# An antibody Fv against a Paenibacillus response regulator

A methionine, following two aspartates in a loop, marked one side of the site on this target, a LytR/AlgR family response regulator from Paenibacillus. Beside it lay an arginine-rich helical stretch. The structures here were all computer models, and each effect on binding was a prediction drawn from them, with nothing measured.

Target sequence: MERIRPVVRRQGKKDFEVVDIVASDVKCTFVERGILKYRMKDGEVLSQISTVEEQQKDLERENFRKAERGYLVNMDLAEWYDDDMSQIHFTPHPERDKHPVPVSDRQRSTILRAVTYTKNAICQYVFNR

Starting Fv: VH: EVQLVESGGGLIQPGGSLRLSCAASGLTVRNKRMSWVRQAPGKGLEWVSVIKGNGTTDYADSVKGRFTISRDNSKNTLYLQMNSLRAEDTAVYYCARTGIKDNSWGQGTLVTVSS VL: DIQMTQSPSSLSASVGDRVTITCQASQDIDYNLNWYQQKPGKAPKLLIYDADTLKTGVPSRFSGSGSGTDFTFTISSLQPEDIATYYCQQVDDTPYTFGQGTRLEIK

Folding the sequences together gives this model.
Amino acid sequence: MERIRPVVRRQGKKDFEVVDIVASDVKCTFVERGILKYRMKDGEVLSQISTVEEQQKDLERENFRKAERGYLVNMDLAEWYDDDMSQIHFTPHPERDKHPVPVSDRQRSTILRAVTYTKNAICQYVFNR
Amino acid sequence: EVQLVESGGGLIQPGGSLRLSCAASGLTVRNKRMSWVRQAPGKGLEWVSVIKGNGTTDYADSVKGRFTISRDNSKNTLYLQMNSLRAEDTAVYYCARTGIKDNSWGQGTLVTVSS
Amino acid sequence: DIQMTQSPSSLSASVGDRVTITCQASQDIDYNLNWYQQKPGKAPKLLIYDADTLKTGVPSRFSGSGSGTDFTFTISSLQPEDIATYYCQQVDDTPYTFGQGTRLEIK
Repeated sequence: MERIRPVVRRQGKKDFEVVDIVASDVKCTFVERGILKYRMKDGEVLSQISTVEEQQKDLERENFRKAERGYLVNMDLAEWYDDDMSQIHFTPHPERDKHPVPVSDRQRSTILRAVTYTKNAICQYVFNR
Repeated sequence: EVQLVESGGGLIQPGGSLRLSCAASGLTVRNKRMSWVRQAPGKGLEWVSVIKGNGTTDYADSVKGRFTISRDNSKNTLYLQMNSLRAEDTAVYYCARTGIKDNSWGQGTLVTVSS
Repeated sequence: DIQMTQSPSSLSASVGDRVTITCQASQDIDYNLNWYQQKPGKAPKLLIYDADTLKTGVPSRFSGSGSGTDFTFTISSLQPEDIATYYCQQVDDTPYTFGQGTRLEIK
């Protein structure tokens, strides 16, 4: 199975779509204004993911959520949300987690809803304090 | 049962200082989000300060630089140090546990700043 | 600072009436909004957090809705014990500002 590569179809500054392509559908690549472009077999030109907004859009499909400026968190791997410490942990033992991810006040509701949805059927320990 | 009991309020002259205490029971204040909220007589609620679990603090602009939130984990007590008090600081001061769903308030302590 | 504009400032209603209070934020706060009840001479009590989630132990006649900038608090059938002042509070960013409050009275 060919490797799937996420790229961007732009229709405007905030009007873009993340699409999956395979190398066999690409005629060539080229660089334009510092951005890698793909010319597809049908002539369409697509772009590499190049902004934080585009990266977030791509990874949301894989259940990533923004937690803080510059942080996207894989919610499938999150084990513990500690609102008091403003942190997400990837272990049920937050005192042992060496790489907690910060959560901004703005993102508290987003994280809370994502964790509740993800863990509602499986695990209550994310909020069990 | 969580209980928060404020103390240290009273009558003070402008420019004076007071330290409010909030003794907690049924709750360990260590590493918890705790807040101070005040209410001037006959007025609405005004957020004053927060201390987060990691020790980060923030303040309302009207009190920043004059008020300091802190806690003493060995005494299970939250504090609000109030310096350079002004007449507009007159209010009932509430201590609160302000987690997302864990929300408990004390009954408040009155601070009156008057010449 | 995020301003919270609460409407109405006061309200009279009869027992059994449906009561609606609104709160508008000066910028998008997502779902980061709490609703409080404060009875005369008492500390505030949290009723609803995260805009629409009822705190455990709060009667089901209370509800919240909305996101972004426009929020609604509803009492489906007013009871005599619901005489209080109600406040919204945004928790999106410090300072965690409150609305000015809505005083609810029984006719």

Numbering runs sequentially along each chain. Antibody residues are marked heavy or light, and all others belong to the target. The heavy chain initially faced Asp83, Asp84 and Met85, the light chain faced Arg106 through Arg113, and both reached Asp105. Each variant was built on, and compared with, the best design so far, called the working design.

## 1. Light Asp30Leu

Light Asp30, in CDR-L1, had hydrogen-bonded to Thr110. Replacing it with leucine was predicted to strengthen binding, and the edit was kept. The leucine packed against Arg106, whose long aliphatic stem may have suited a nonpolar neighbour. Elsewhere, heavy Lys101 met Phe127 and light Asn32 lost a hydrogen bond to the Ser109 backbone.

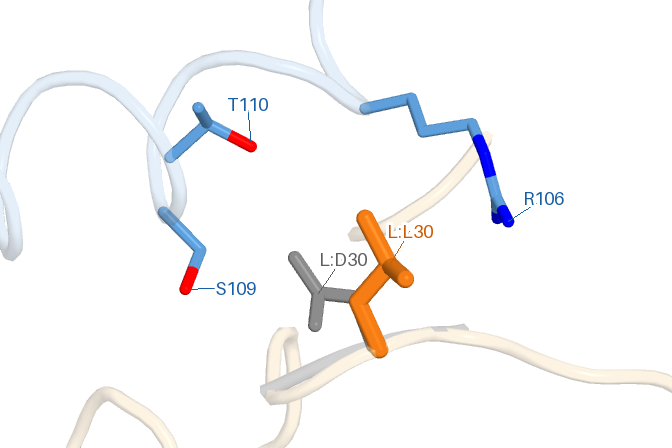
Light Asp30Leu near Arg106, Ser109 and Thr110, with the old side chain gray, the new one orange and target residues blue. Throughout, dashed lines are the polar contacts of just the one model drawn; the discussion ignores those that don't recur across predictions.

## 2. Heavy Asn54Arg and light Asp52Glu

Heavy Asn54, in CDR-H2, only grazed Asp84 and Met85, while light Asp52, in CDR-L2, formed a salt bridge with Arg113. Predicted binding hardly moved, so the working design stood. The arginine lay against Met85 without finding a charge partner, and the glutamate preserved the existing bridge.

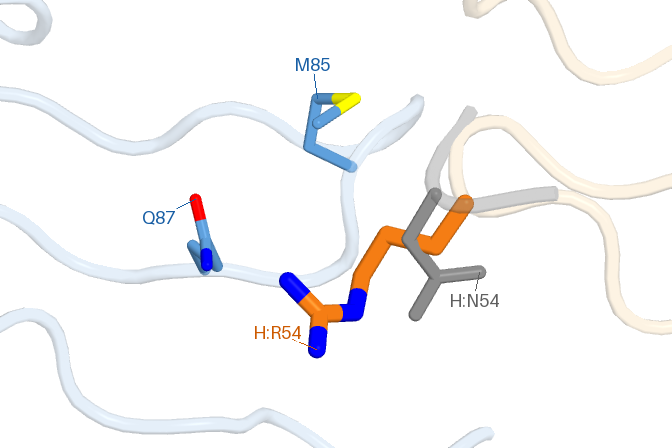
Heavy Asn54Arg beside Met85 and Gln87.

## 3. Heavy Gly53Trp and heavy Asn54Tyr

Heavy Gly53 made a backbone-to-backbone hydrogen bond with Asp84, next to the loosely engaged heavy Asn54. Two aromatics here were predicted to weaken binding severely and were dropped. The complex could not be modelled reliably. Crowding of the close backbone approach seemed plausible, though neither edit was isolated.

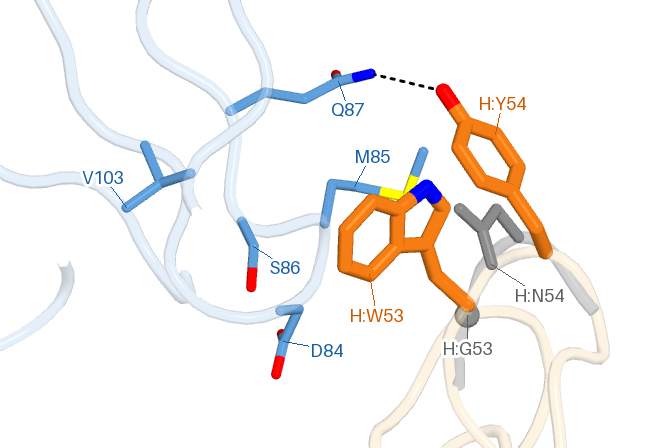
Heavy Gly53Trp and Asn54Tyr with Asp84, Met85, Ser86, Gln87 and Val103.

## 4. Heavy Ile100Leu

In CDR-H3, heavy Ile100 packed against Asp83 and Arg108 and made a backbone hydrogen bond to Asp83. The swap left predicted binding about the same and was not adopted. Leucine reproduced those contacts, suggesting that the branching of the side chain mattered little.

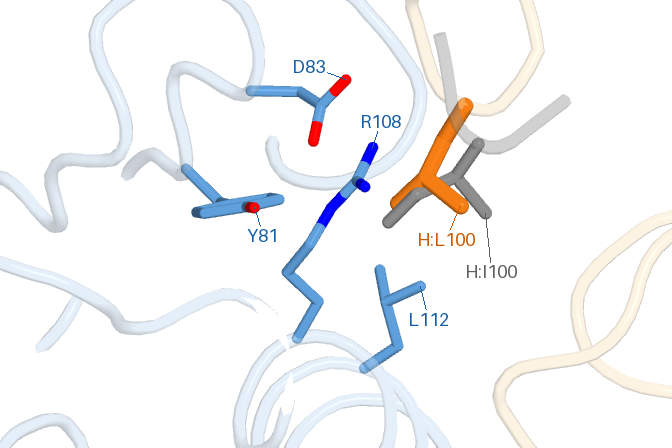
Heavy Ile100Leu among Tyr81, Asp83, Arg108 and Leu112.

## 5. Light Tyr31Phe

Light Tyr31, in CDR-L1, rested against Arg113. Removing its hydroxyl made no appreciable difference to predicted binding, and tyrosine stayed. Phenylalanine packed on the same arginine, so the ring apparently sufficed.

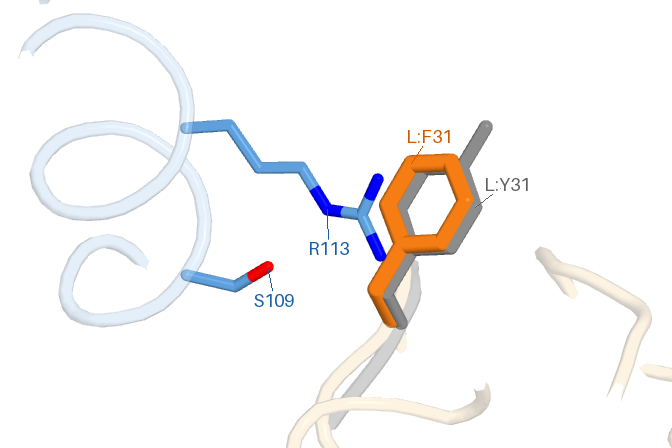
Light Tyr31Phe near Ser109 and Arg113.

## 6. Heavy Asn54Gly and light Thr53Lys

Heavy Asn54 brushed Asp84 and Met85, and light Thr53, in CDR-L2, had no consistent target contact. Together the edits were predicted to strengthen binding, and both entered the working design. The glycine remained marginal, while the lysine just reached Leu112 and Arg113. Such faint contacts did not explain the gain.

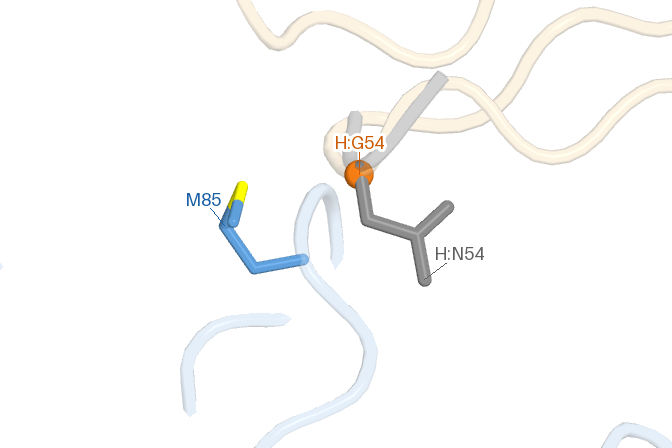
Heavy Asn54Gly near Met85, with the old binder laid onto the new pose.

## 7. Heavy Ile100Leu and heavy Lys101Pro

Heavy Ile100 now lay against Asp83, Arg108 and Leu112, and heavy Lys101 against Tyr117. This CDR-H3 pair was predicted to strengthen binding and was carried forward.

The leucine packed on Asp83 and Tyr125, with a backbone hydrogen bond to Asp83, and the proline nestled against Tyr117, Gln124 and Tyr125. Light Tyr49, a framework residue, gained a hydrogen bond to Tyr125, and light Tyr31 and light Asn32 added contacts with Ser109. Proline rings stack well on aromatics and restrain loops. Since leucine alone had been neutral earlier, proline was the likelier contributor, although the two may have cooperated.

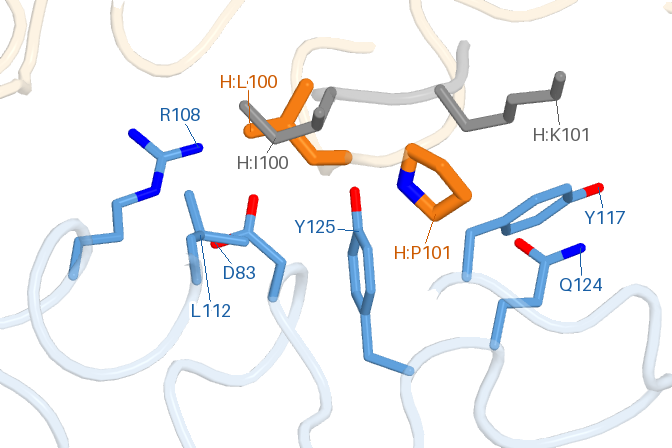
Heavy Ile100Leu and Lys101Pro with Asp83, Arg108, Leu112, Tyr117, Gln124 and Tyr125.

## 8. Light Asp50Phe

Light Asp50, in CDR-L2, hydrogen-bonded to Ser109, packed on Ser109 and Leu112, and held Arg113 by a salt bridge and a backbone hydrogen bond. Phenylalanine was predicted to weaken binding and was rejected. Its ring touched Arg108, Ser109 and Leu112, but the polar bonds disappeared and heavy Leu100 lost its packing on Asp83 and Tyr125. Nonpolar bulk was probably a poor exchange for a well-paired carboxylate.

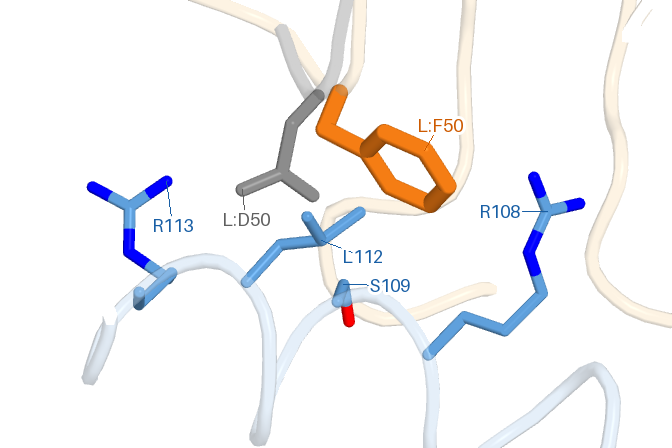
Light Asp50Phe against Arg108, Ser109, Leu112 and Arg113.

## 9. Heavy Lys52His and heavy Gly53Glu

These CDR-H2 edits replaced a lysine salt-bridged to Asp105 and the glycine bonded to the Asp84 backbone. The variant was predicted to weaken binding drastically and was discarded. No trustworthy pose emerged. Histidine is shorter than lysine and mostly neutral, and glutamate would bring negative charge to an acidic loop, so either could have been responsible.

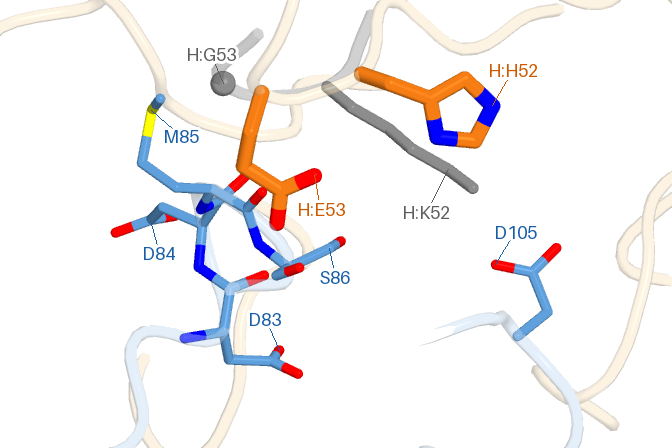
Heavy Lys52His and Gly53Glu, laid onto the earlier design's pose, with Asp83, Asp84, Met85, Ser86 and Asp105.

## 10. Heavy Gly99Arg and light Asp28Pro

Heavy Gly99, in CDR-H3, skimmed Asp83 and Asp84. Light Asp28, in CDR-L1, held Arg106 through a salt bridge and a backbone hydrogen bond. The combination was predicted to weaken binding, and neither edit was retained.

The new arginine bridged Asp83 and Asp105 but sat near the like-charged Arg108. Heavy Arg33 gained a bridge to Asp105 while losing its bonds to Asp83, as though the two antibody arginines competed. The proline kept only the backbone bond to Arg106, so the missing salt bridge could also have contributed.

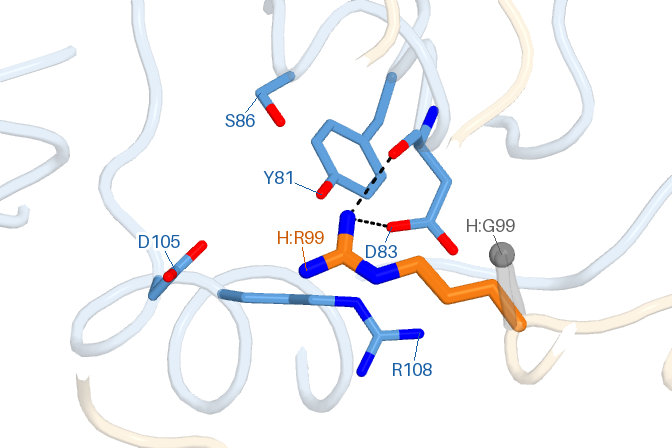
Heavy Gly99Arg with Tyr81, Asp83, Ser86, Asp105 and Arg108, the old binder laid onto the new pose.

## 11. Heavy Lys52Arg and heavy Pro101Lys

Heavy Lys52 paired with Asp105, and heavy Pro101 sat against Tyr117, Gln124 and Tyr125. Changing both was predicted to weaken binding sharply, so the working design was unchanged. The arginine kept the Asp105 bridge, but the lysine found no stable contact, and heavy Arg33 again shifted from Asp83 to Asp105. Losing the proline's packing was a likely cause, though the bulkier arginine may have shared in it.

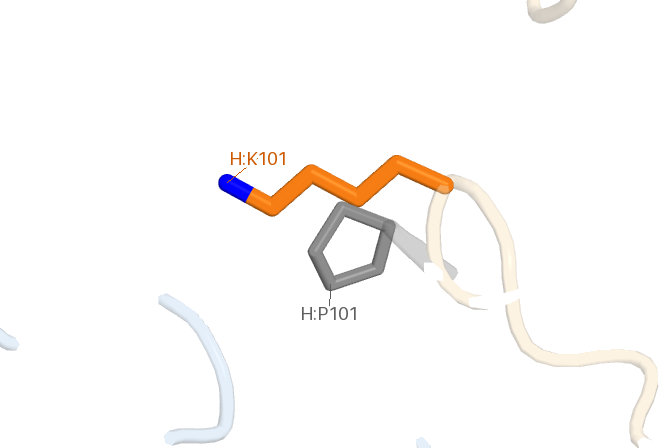
Heavy Pro101Lys, with the old binder laid onto the new pose and no target residue close enough to draw.

## 12. Heavy Arg33Asp

Heavy Arg33, in CDR-H1, formed a salt bridge with Asp83, hydrogen-bonded to the Asp83 backbone, Asp84 and Ser86, and packed on Asp84 and Arg108. Reversing its charge was predicted to weaken binding greatly, and arginine remained. The aspartate scarcely reached Asp84, and heavy Leu100 and light Tyr31 also lost contacts. A short acid could presumably neither span the gap nor complement the acidic loop.

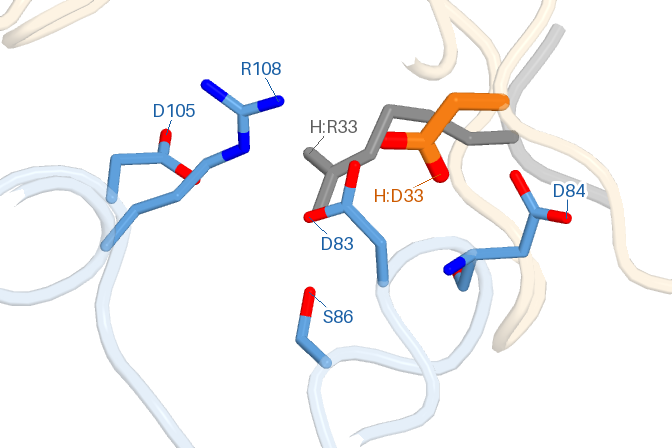
Heavy Arg33Asp facing Asp83, Asp84, Ser86, Asp105 and Arg108.

## 13. Heavy Gly54Asn and light Tyr31Phe

Heavy Gly54 made glancing contact with Met85. Light Tyr31 packed on Arg113 and hydrogen-bonded through its backbone to Ser109. Predicted binding was essentially unchanged, and the variant was set aside. Both replacements kept those contacts. That asparagine could return without evident cost hinted that light Lys53 had mattered more in variant 6.

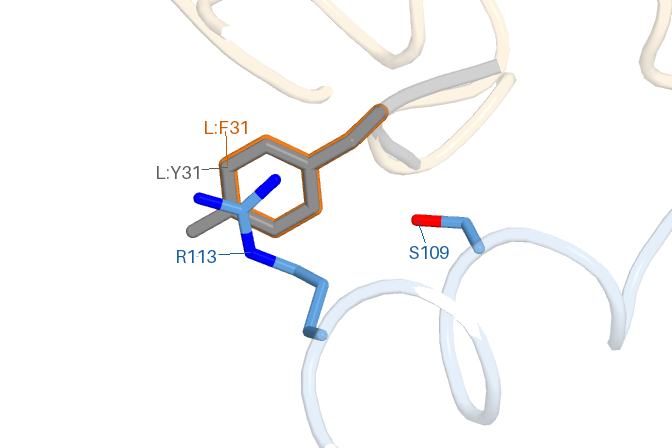
Light Tyr31Phe alongside Ser109 and Arg113.

## 14. Light Tyr31His

The tyrosine contacting Ser109 and Arg113 was next exchanged for a smaller, more polar ring. Binding was predicted to hold about level, and the edit was not taken up. Histidine preserved both contacts, consistent with a position that accepted several modest-sized rings.

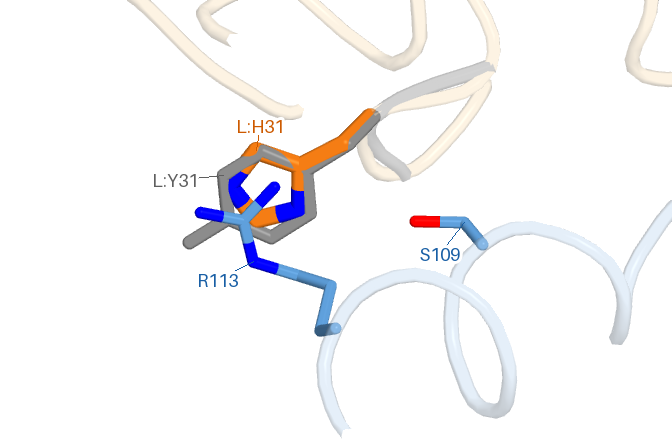
Light Tyr31His next to Ser109 and Arg113.

## 15. Heavy Asn31Lys

Heavy Asn31, in CDR-H1, leaned on Met85. Lysine was predicted neither to strengthen nor to weaken binding noticeably, so asparagine stayed. The lysine also packed on Met85 but formed no salt bridge, which may be why its charge added nothing.

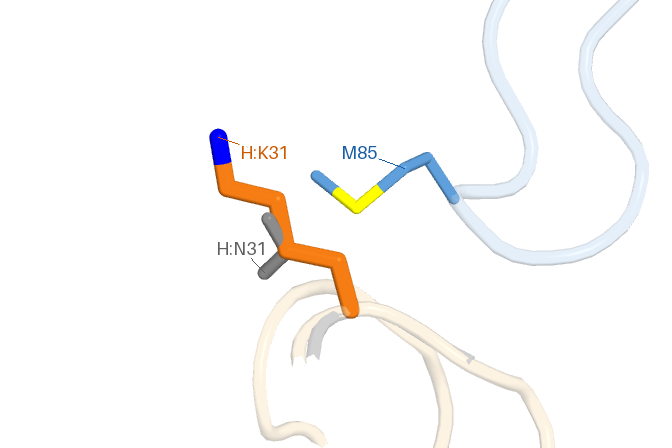
Heavy Asn31Lys beside Met85.

## 16. Heavy Gly53Gln and light Tyr31Trp

Heavy Gly53 supplied the backbone bond to Asp84, and light Tyr31 the contacts with Ser109 and Arg113. Enlarging both was predicted to weaken binding, and the pair was rejected. Glutamine packed on Met85 and tryptophan on Ser109 and Arg113, but both backbone hydrogen bonds vanished. Heavy Leu100 and light Tyr49 also let go of Tyr125. Either larger side chain might have pushed the surfaces out of register.

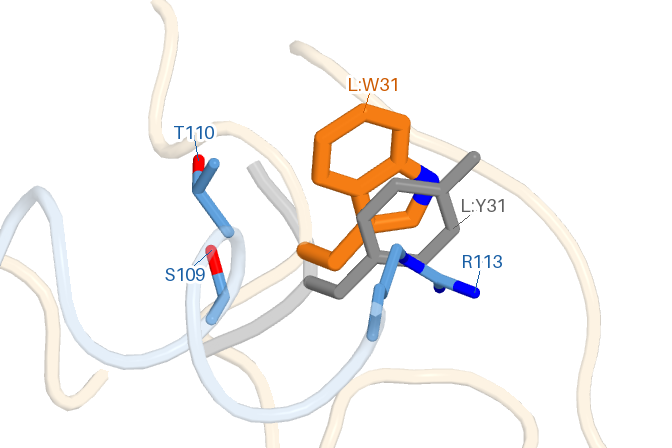
Light Tyr31Trp with Ser109, Thr110 and Arg113.

## The resulting design

The best design was variant 7, carrying heavy Asn54Gly, Ile100Leu and Lys101Pro with light Asp30Leu and Thr53Lys. Its interface was modelled with confidence, and it was predicted to bind far more strongly than the starting Fv.

Final Fv: VH: EVQLVESGGGLIQPGGSLRLSCAASGLTVRNKRMSWVRQAPGKGLEWVSVIKGGGTTDYADSVKGRFTISRDNSKNTLYLQMNSLRAEDTAVYYCARTGLPDNSWGQGTLVTVSS VL: DIQMTQSPSSLSASVGDRVTITCQASQDILYNLNWYQQKPGKAPKLLIYDADKLKTGVPSRFSGSGSGTDFTFTISSLQPEDIATYYCQQVDDTPYTFGQGTRLEIK

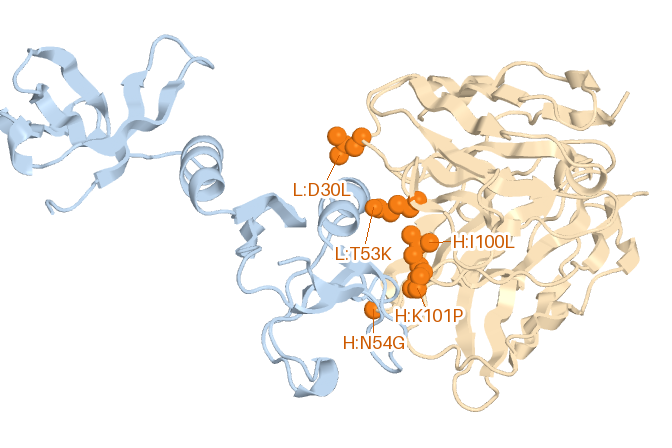
The whole final complex, with the target pale blue, the binder pale orange and side chains that differ from the start as orange spheres.

## What this target wants from a binder

The predictions favored positive side chains facing the target's aspartates: heavy Arg33 at Asp83 above all, with heavy Lys52 at Asp105 and the unvaried heavy Arg97 at Asp84. They also favored glycine at heavy 53, where the backbones met. Every variant replacing it fared worse, although each carried a second edit.

Along the helical stretch, the favored design placed acids against the arginines, with light Asp28 and Asp92 at Arg106 and light Asp50 and Asp52 at Arg113. Compact nonpolar residues supplied packing, with light Leu30 on Arg106 and heavy Leu100 and Pro101 at the tyrosine patch around Tyr125. Light Lys53 lay on Leu112, though its benefit was only inferred.

Heavy 31 and 54 tolerated the modest or flexible residues tried, and light 31 accepted tyrosine, phenylalanine or histidine. The predictions argued against an acid at heavy 33, a bulky hydrophobe at light 50 and, less certainly, losing heavy Pro101 or adding an arginine that competes for Asp83. New packing did not pay where established polar bonds were lost with it.